# A minibinder for a PRD domain-containing protein

The target was a PRD domain-containing protein from Oscillospiraceae, and the sequence used may represent only one domain of it. Its binding site was a largely helical surface of hydrophobic and polar side chains, bordered by loops.

Target sequence: MDIMDRINLMKECSLVDDAAYADLVSIVKVFREDFRFDLTEENGGVMITHIGAAIKRLKAGEKVNPLDREVLSQAAEESVYPTAQKILDRIREKIARRLPSAEEEFLLVHICNTLETNPNGSN

Starting binder, 75 residues: RRKFILLSYSLQNMTNPEELIVFIEGMVEQYGPEEALEILKRFLEENYDSLDESMRDVIERVIEELEEIIEEEKQ

Here is the predicted structure of the unmutated complex.
Amino acid sequence: MDIMDRINLMKECSLVDDAAYADLVSIVKVFREDFRFDLTEENGGVMITHIGAAIKRLKAGEKVNPLDREVLSQAAEESVYPTAQKILDRIREKIARRLPSAEEEFLLVHICNTLETNPNGSN
Amino acid sequence: RRKFILLSYSLQNMTNPEELIVFIEGMVEQYGPEEALEILKRFLEENYDSLDESMRDVIERVIEELEEIIEEEKQ
Repeated sequence: MDIMDRINLMKECSLVDDAAYADLVSIVKVFREDFRFDLTEENGGVMITHIGAAIKRLKAGEKVNPLDREVLSQAAEESVYPTAQKILDRIREKIARRLPSAEEEFLLVHICNTLETNPNGSN
Repeated sequence: RRKFILLSYSLQNMTNPEELIVFIEGMVEQYGPEEALEILKRFLEENYDSLDESMRDVIERVIEELEEIIEEEKQ
């Protein structure tokens, strides 16, 4: 199953609505087109599912507790962190909704994990 | 290490069983069934009292399914 198959499955199961589906597709395009990184089920399935859930929480008015500061500081020491921040900035520009800062912290660390999971393209 | 902490936060923030199942499937695809199983067992142990019963039930069933998959792969 590729990453688009996962996004389509989430739509078919009503885990995301049309607007969230479009946001997830835009995120896949950000990685590929702006950063030359092919998202796959293996490197990006967890991240994509998290983003869908975060958008659903935002629509429901639900909040999450911020990540532990130590987790964020450890992520900031990784070589992929500057690239992950740039990707997050581009995602902010492309999706229809503004995620709360606590959700963006989760997303930032998920992006780091995606970039560290055996990328098939150039970094 | 950071992986468990991050995934534990993600699991804690799933709002319904269907989201939880789709997330766990992603964990299995990304990390393999053995590591996903270890993460889920640790998560259930650490969060048992804070999870509602429907979420606990899903996690317990998935743990059983992963154990069966791993055992079958050894045969």

The binder met this surface with its first two helices and the loop between them. Helix 1 lay along the target's Leu67, Val71, Phe106, Val109 and His110, the loop lay by its Ala53 and Arg57, and helix 2 crossed its Arg6, Leu15, Val46 and Thr49.

All structures and binding effects described here came from computation, and none was measured. Each design was compared with the parent sequence, meaning the best binder found up to that point. Mutations were always in the binder.

## The start of helix 1 and the connecting loop

Asparagine in place of Arg2 had no predicted effect on binding. The arginine, in helix 1, had formed a salt bridge with the target's Glu78, whereas asparagine only grazed the target's Val71 and Gln74. That salt bridge apparently contributed little.

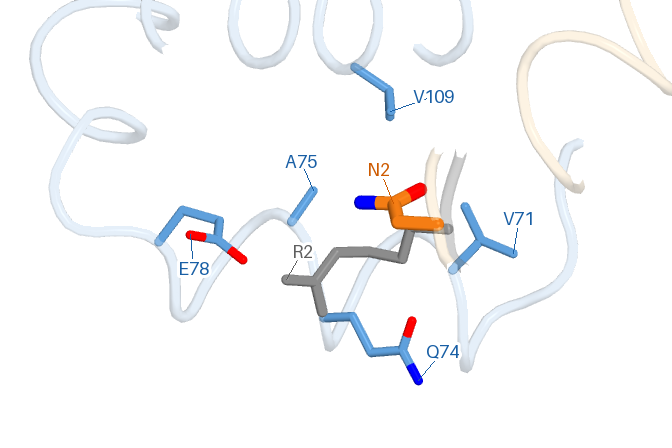
Asparagine in place of Arg2 near the target's Val71, Gln74 and Glu78, with the old side chain gray, the new one orange and target residues blue. Throughout, dashed lines are the polar contacts of just the one model drawn; the text follows the consensus of the predictions, so the two can differ.

The design with tryptophan in place of Thr15, modelled with the target, was seemingly a weaker binder. The loop threonine had rested against the target's Arg57. No reliable pose emerged for tryptophan, so poor accommodation of its large ring was only a possible explanation.

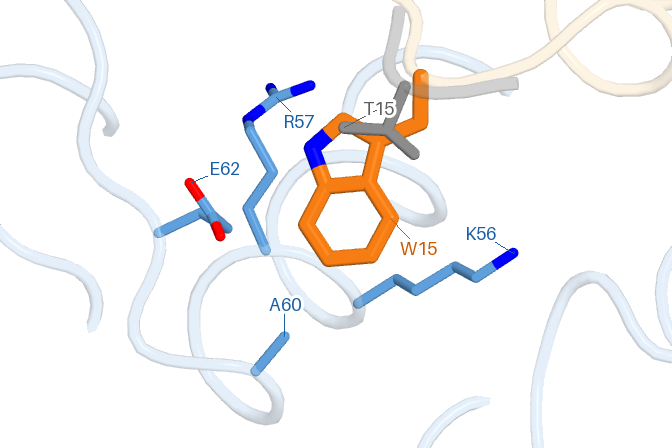
Tryptophan in place of Thr15, with the target's Lys56, Arg57 and Glu62.

The binder with leucine in place of Thr15 was expected to bind about as avidly as the parent sequence. Leucine leaned on the target's Lys56 instead of Arg57, apparently an even trade between two long, basic side chains.

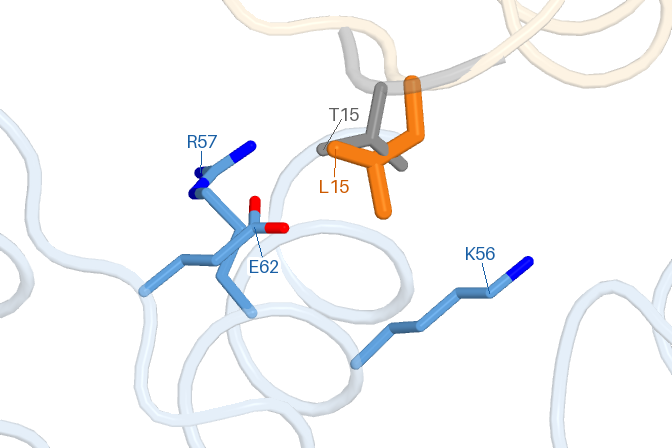
Leucine in place of Thr15, beside the target's Lys56 and Arg57.

With glutamate in place of Arg2, predicted binding was essentially unchanged. The salt bridge to the target's Glu78 disappeared, and glutamate found no lasting partner. Since even charge reversal was tolerated, a positive charge seemed unnecessary here. The starting sequence remained the parent.

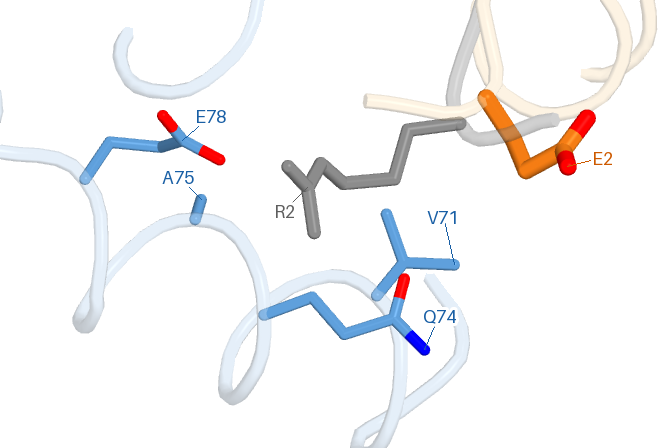
Glutamate in place of Arg2, with the target's Val71, Gln74 and Glu78.

## Helix 2 and the far end of helix 1

When leucine was introduced in place of Val22, the modelled complex was much tighter. This helix 2 residue kept its backbone hydrogen bond to the target's Arg6 but no longer packed on the target's Leu15, which the binder's Glu18 now touched. The binder's Arg2 gained a hydrogen bond to the target's Asn113, while its Gln30 lost contacts with the target's Asn43 and Val46. Leucine may have seated the binder better, though its own contacts did not explain the gain. This design became the parent sequence.

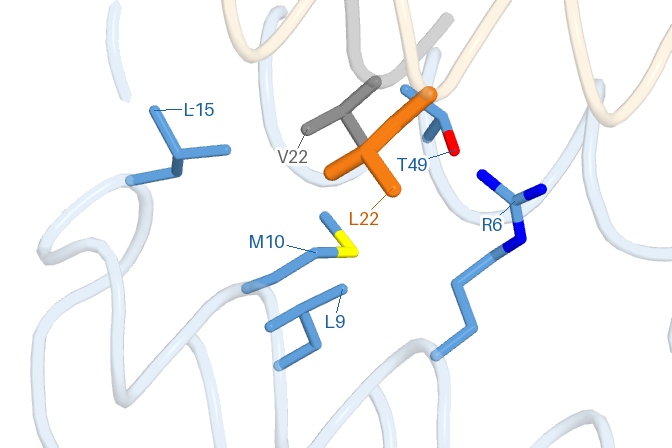
Leucine in place of Val22, among the target's Arg6, Leu9, Met10, Leu15 and Thr49.

Another design put glutamate in place of Asn13, and the predicted outcome was a decline. Sitting at the end of helix 1, glutamate retained the backbone hydrogen bond to the target's Arg57 and the contact with its Val64, but stopped packing against Arg57. No salt bridge formed, so the added charge may have gone uncompensated.

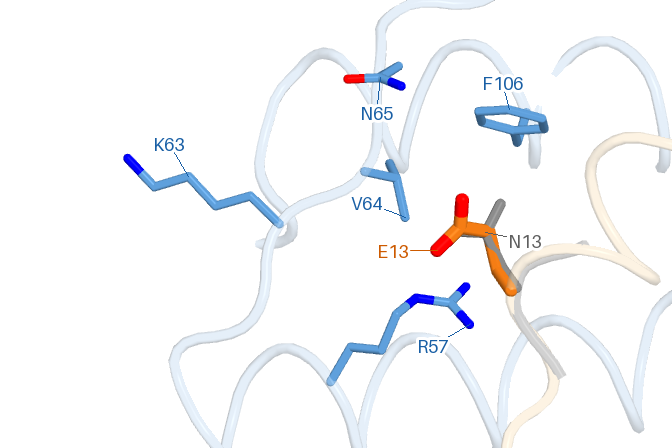
Glutamate in place of Asn13, near the target's Arg57, Val64 and Asn65.

Serine in place of Leu22 was computed to be strongly unfavorable. The model gave no trustworthy pose, leaving the fate of the backbone bond to the target's Arg6 unknown. A small polar side chain was plausibly a poor match for the hydrophobic surroundings.

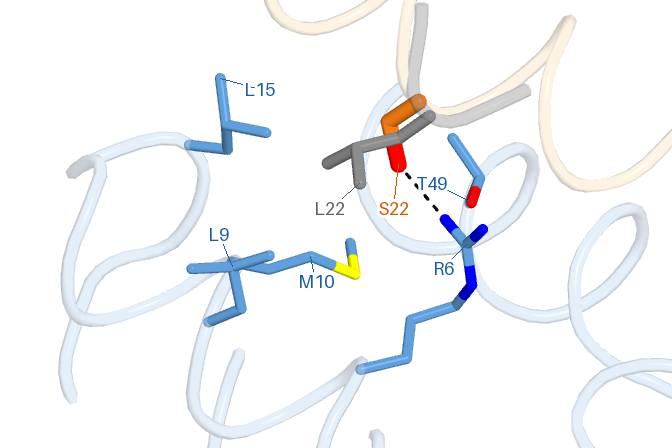
Serine in place of Leu22, with the target's Arg6, Leu9, Met10 and Leu15.

In the model, the design with tryptophan in place of Leu22 appeared to be a far weaker binder. It kept the backbone bond to the target's Arg6 and added packing on the target's Leu9 and Leu15, while the binder's Glu19 lost touch with that Leu15. Extra contact did not mean a better fit. Together with valine and serine, this suggested a narrow size preference centered on leucine.

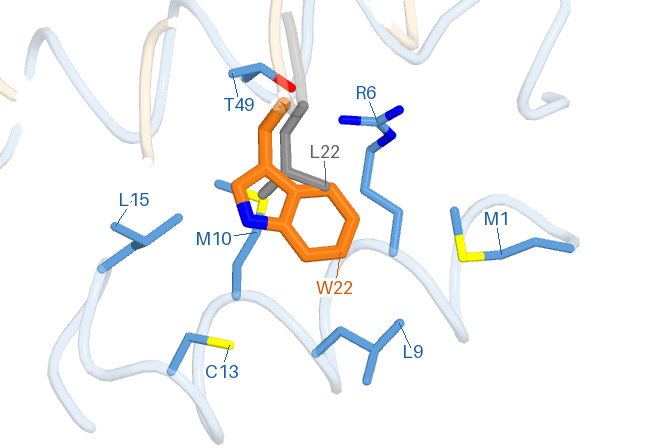
Tryptophan in place of Leu22, against the target's Arg6, Leu9 and Leu15.

## Helix 1 and its neighbors

A binder with alanine in place of Leu6, Ser10 and Glu29, and leucine in place of Asn16, was expected to bind less avidly than the parent sequence. In helix 1, Leu6 had packed on the target's Leu67, Phe106, Val109 and His110, and Ser10 had hydrogen-bonded to its His50 and His110. Both alanines hardly reached the surface. Loop position 16 stayed marginal, and Ala29 in helix 2 touched the target's Glu41 and Glu42. The helix 1 losses were the likeliest cause, but no mutation was isolated.

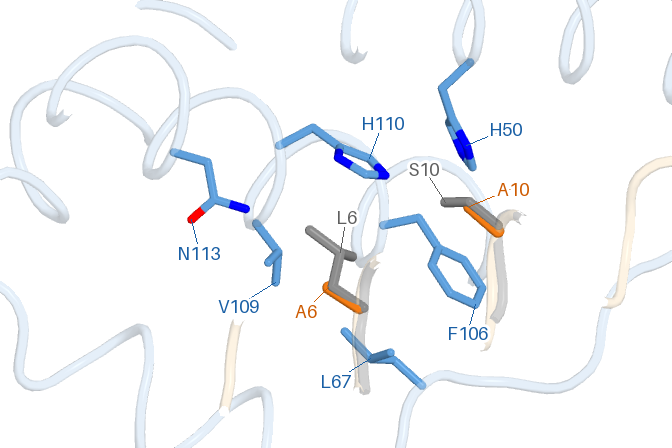
Alanine in place of Leu6 and Ser10, facing the target's His50, Phe106, Val109 and His110.

With tyrosine in place of Arg2, predicted binding was greatly improved. In this parent, arginine had packed on the target's Val71, Ala75, Glu78 and Val109, with salt bridges to Glu78 and Glu116 and a hydrogen bond to Asn113. Tyrosine kept the packing, extended it to the target's Gln74, and traded those polar links for a hydrogen bond to Glu116. The binder's Leu6, Tyr9 and Ser10 also gained contacts. A rigid ring with a polar tip seemed to suit this partly hydrophobic patch, offering what asparagine and glutamate could not. Tyrosine joined Leu22 in the parent sequence.

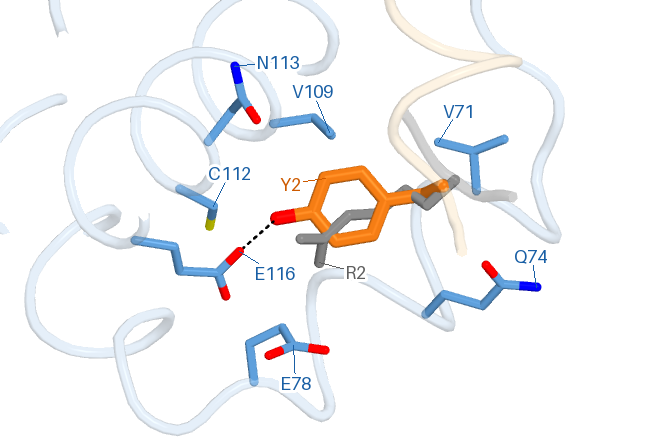
Tyrosine in place of Arg2, with the target's Val71, Gln74, Glu78, Val109 and Glu116.

When tyrosine was put in place of Met14, the modelled complex was weaker. Methionine had packed from the loop onto the target's Ala53, and tyrosine reached Thr49 as well. The binder's Lys3 gained a salt bridge to the target's Glu116, but its Tyr2 lost the hydrogen bond there, and its Leu6 lost the target's Phe106 and Asn113. The bulkier ring may have nudged helix 1 out of position.

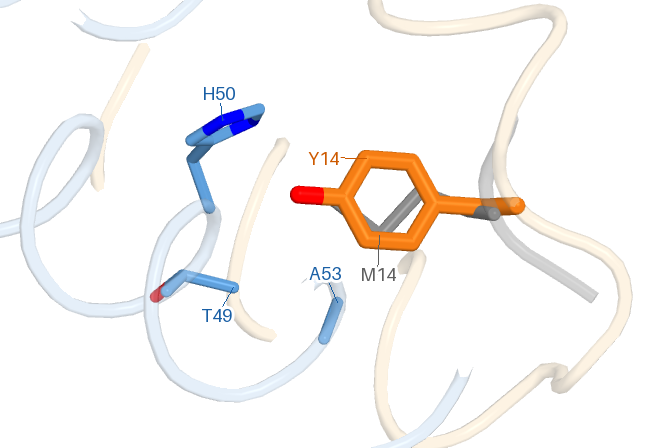
Tyrosine in place of Met14, near the target's Thr49, His50 and Ala53.

## Across both helices

One design combined phenylalanine in place of Tyr9, aspartate in place of Asn13 and Glu25, and histidine in place of Phe23. The predicted outcome was a steep decline. Position 9 shifted from the target's Pro66 and Leu67 toward its His50 and Val64. Asp13 exchanged its earlier contacts for a salt bridge with the target's Arg57, and Asp25 paired with the target's Arg6. In helix 2, His23 lost phenylalanine's contact with the target's Val46. The new salt bridges apparently failed to offset the lost packing, though blame could not be assigned individually.

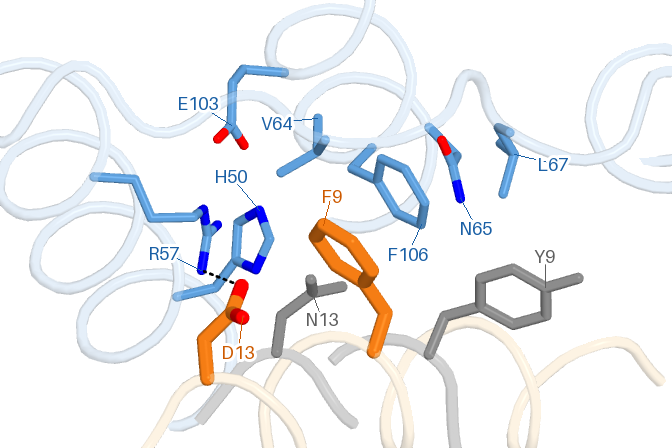
Phenylalanine in place of Tyr9 and aspartate in place of Asn13, with the target's His50, Arg57, Val64 and Phe106.

Arginine in place of Leu6, aspartate in place of Tyr9, and glutamine in place of Glu19 and Met27 were together computed to be very unfavorable. The arginine hydrogen-bonded to the target's Asn113 but lost leucine's packing on Leu67, Phe106 and His110. Asp9 lay against the target's Leu67 and Phe106. In helix 2, Gln19 gave up the salt bridge to the target's Lys56, and Gln27 touched its Val46. Placing charges on a hydrophobic patch was a plausible, though unisolated, cause.

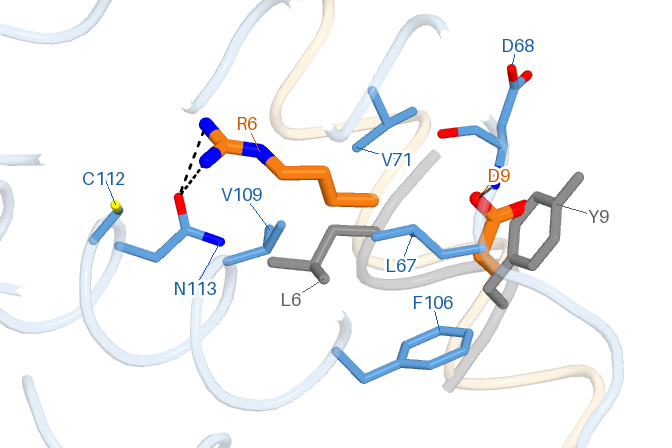
Arginine in place of Leu6 and aspartate in place of Tyr9, by the target's Leu67, Phe106, Val109 and Asn113.

The design with glutamate in place of Arg1, methionine in place of Tyr2, aspartate in place of Leu6 and tyrosine in place of Leu22 looked like a much weaker binder when modelled. It had no dependable pose from which to read contacts. It had, however, removed both previously favored residues along with the central leucine of helix 1.

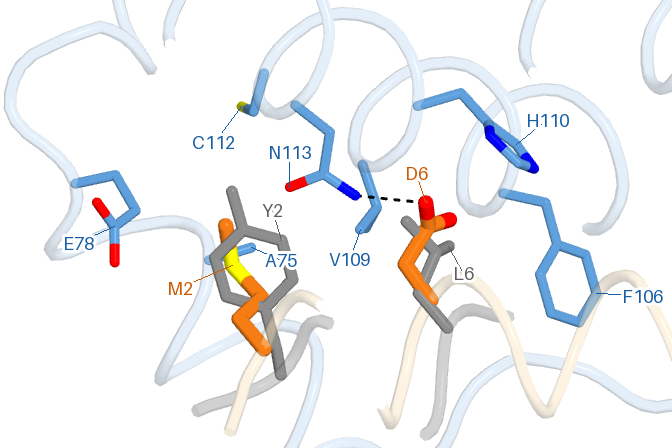
Methionine in place of Tyr2 and aspartate in place of Leu6, with the target's Glu78, Phe106, Val109 and His110.

The binder with serine in place of Arg1, alanine in place of Tyr9, lysine in place of Glu18 and histidine in place of Tyr31 was expected to bind more avidly than the parent sequence. Position 1 remained peripheral. Ala9 kept only the target's Phe106, releasing Pro66 and Leu67. In helix 2, Lys18 packed on the target's Cys13 as well as Leu15, and His31 lost tyrosine's hydrogen bond to the target's Asn113. The binder's Lys3 gained a salt bridge to the target's Glu116. No single mutation could be credited, and all four passed into the parent sequence.

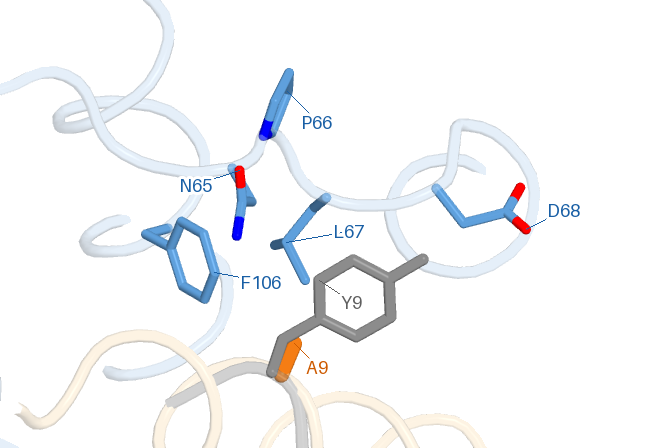
Alanine in place of Tyr9, near the target's Pro66, Leu67 and Phe106.

With isoleucine in place of Leu6 and Phe23, histidine in place of Ser10, and leucine in place of Glu19, predicted binding was severely impaired. The original residues had supplied central packing, the hydrogen bonds to the target's His50 and His110, and the salt bridge to its Lys56. The new pose was too uncertain to show which loss mattered, but hydrophobic character alone seemed insufficient.

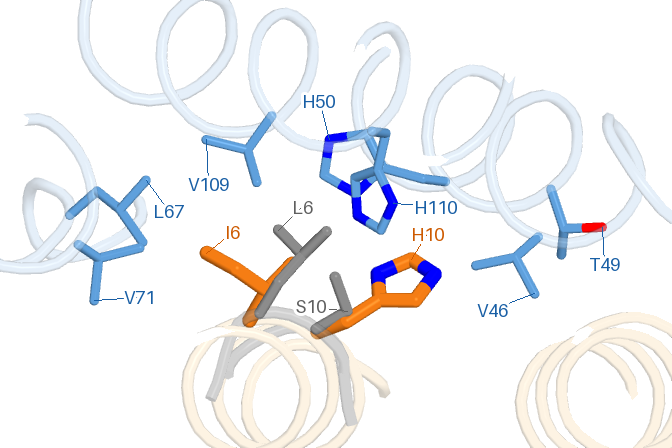
Isoleucine in place of Leu6 and histidine in place of Ser10, with the target's His50, Leu67, Val109 and His110.

## The rim and the central patch

When aspartate was introduced alone in place of Glu25, the modelled complex was about as tight as before. Glutamate had only brushed the target's Arg6 from helix 2. Aspartate formed a salt bridge with it but also approached the target's Glu41, so attraction and repulsion may have cancelled.

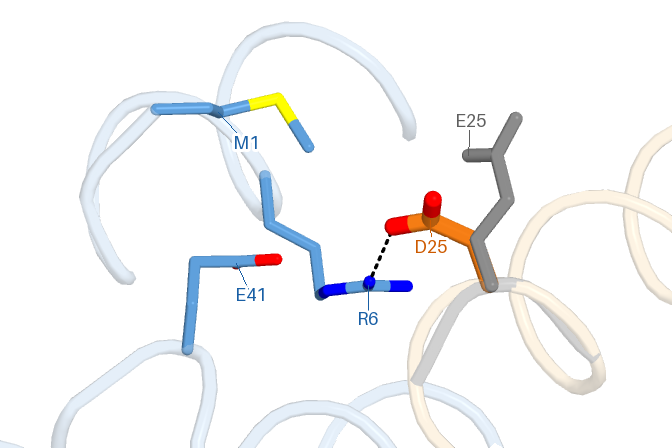
Aspartate in place of Glu25, with the target's Arg6 and Glu41.

A further design put arginine in place of Lys3, with no appreciable change in predicted binding. Lysine had packed from helix 1 on the target's Asn113 and formed a salt bridge with its Glu116, while arginine merely skimmed Asn113. This rim salt bridge also seemed dispensable.

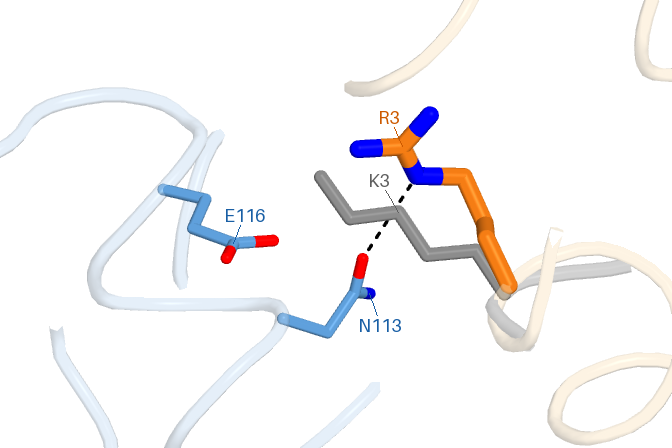
Arginine in place of Lys3, beside the target's Asn113 and Glu116.

Glutamate in place of Leu6, isoleucine in place of Ala9, alanine in place of Gln30 and phenylalanine in place of His31 were jointly predicted to be highly unfavorable. Glu6 hydrogen-bonded to the target's His110 but set a charge against its Leu67, Phe106 and Val109. Ile9 added packing on the target's Asn65 and Leu67. Ala30 lost glutamine's hydrogen bonds to the target's Asn113 and Thr117, and Phe31 made no steady contact. Charge burial and lost hydrogen bonds could both have contributed.

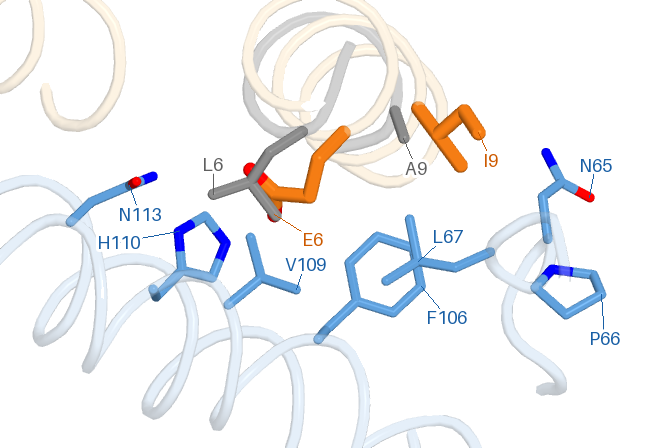
Glutamate in place of Leu6 and isoleucine in place of Ala9, facing the target's Leu67, Phe106, Val109 and His110.

## What the predictions favored

The best design carried Ser1, Tyr2, Ala9, Lys18, Leu22 and His31. It was predicted to bind far better than the starting sequence, with a confidently modelled interface.

Final sequence: SYKFILLSASLQNMTNPKELILFIEGMVEQHGPEEALEILKRFLEENYDSLDESMRDVIERVIEELEEIIEEEKQ

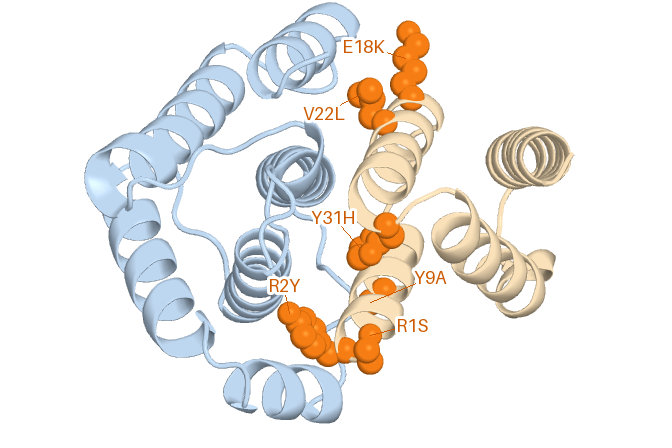
The final complex, with the target pale blue, the binder pale orange and side chains that differ from the start as orange spheres.

The clearest predicted preferences were at binder positions 2 and 22. Position 2 favored tyrosine, with its ring on the target's Gln74, Glu78 and Val109 and a hydrogen bond to Glu116. Position 22, near the target's Arg6, favored leucine over valine, serine and tryptophan.

The predictions also favored keeping the binder's Leu6 on the target's Leu67, Phe106 and Val109, its small, polar Ser10 by the target's His50 and His110, and its aromatic Phe23 on the target's Val46 and Thr49. The binder's Glu19 paired with the target's Lys56, and its Gln30 hydrogen-bonded to the target's Asn113 and Thr117. Every design that replaced one of these fared worse, although always alongside other mutations. Position 9 did not need a large side chain.

Salt bridges at the rim made little predicted difference. The features to avoid were charge at position 6, acidic residues in place of the neutral Asn13, and bulky aromatics at positions 14, 15 and 22.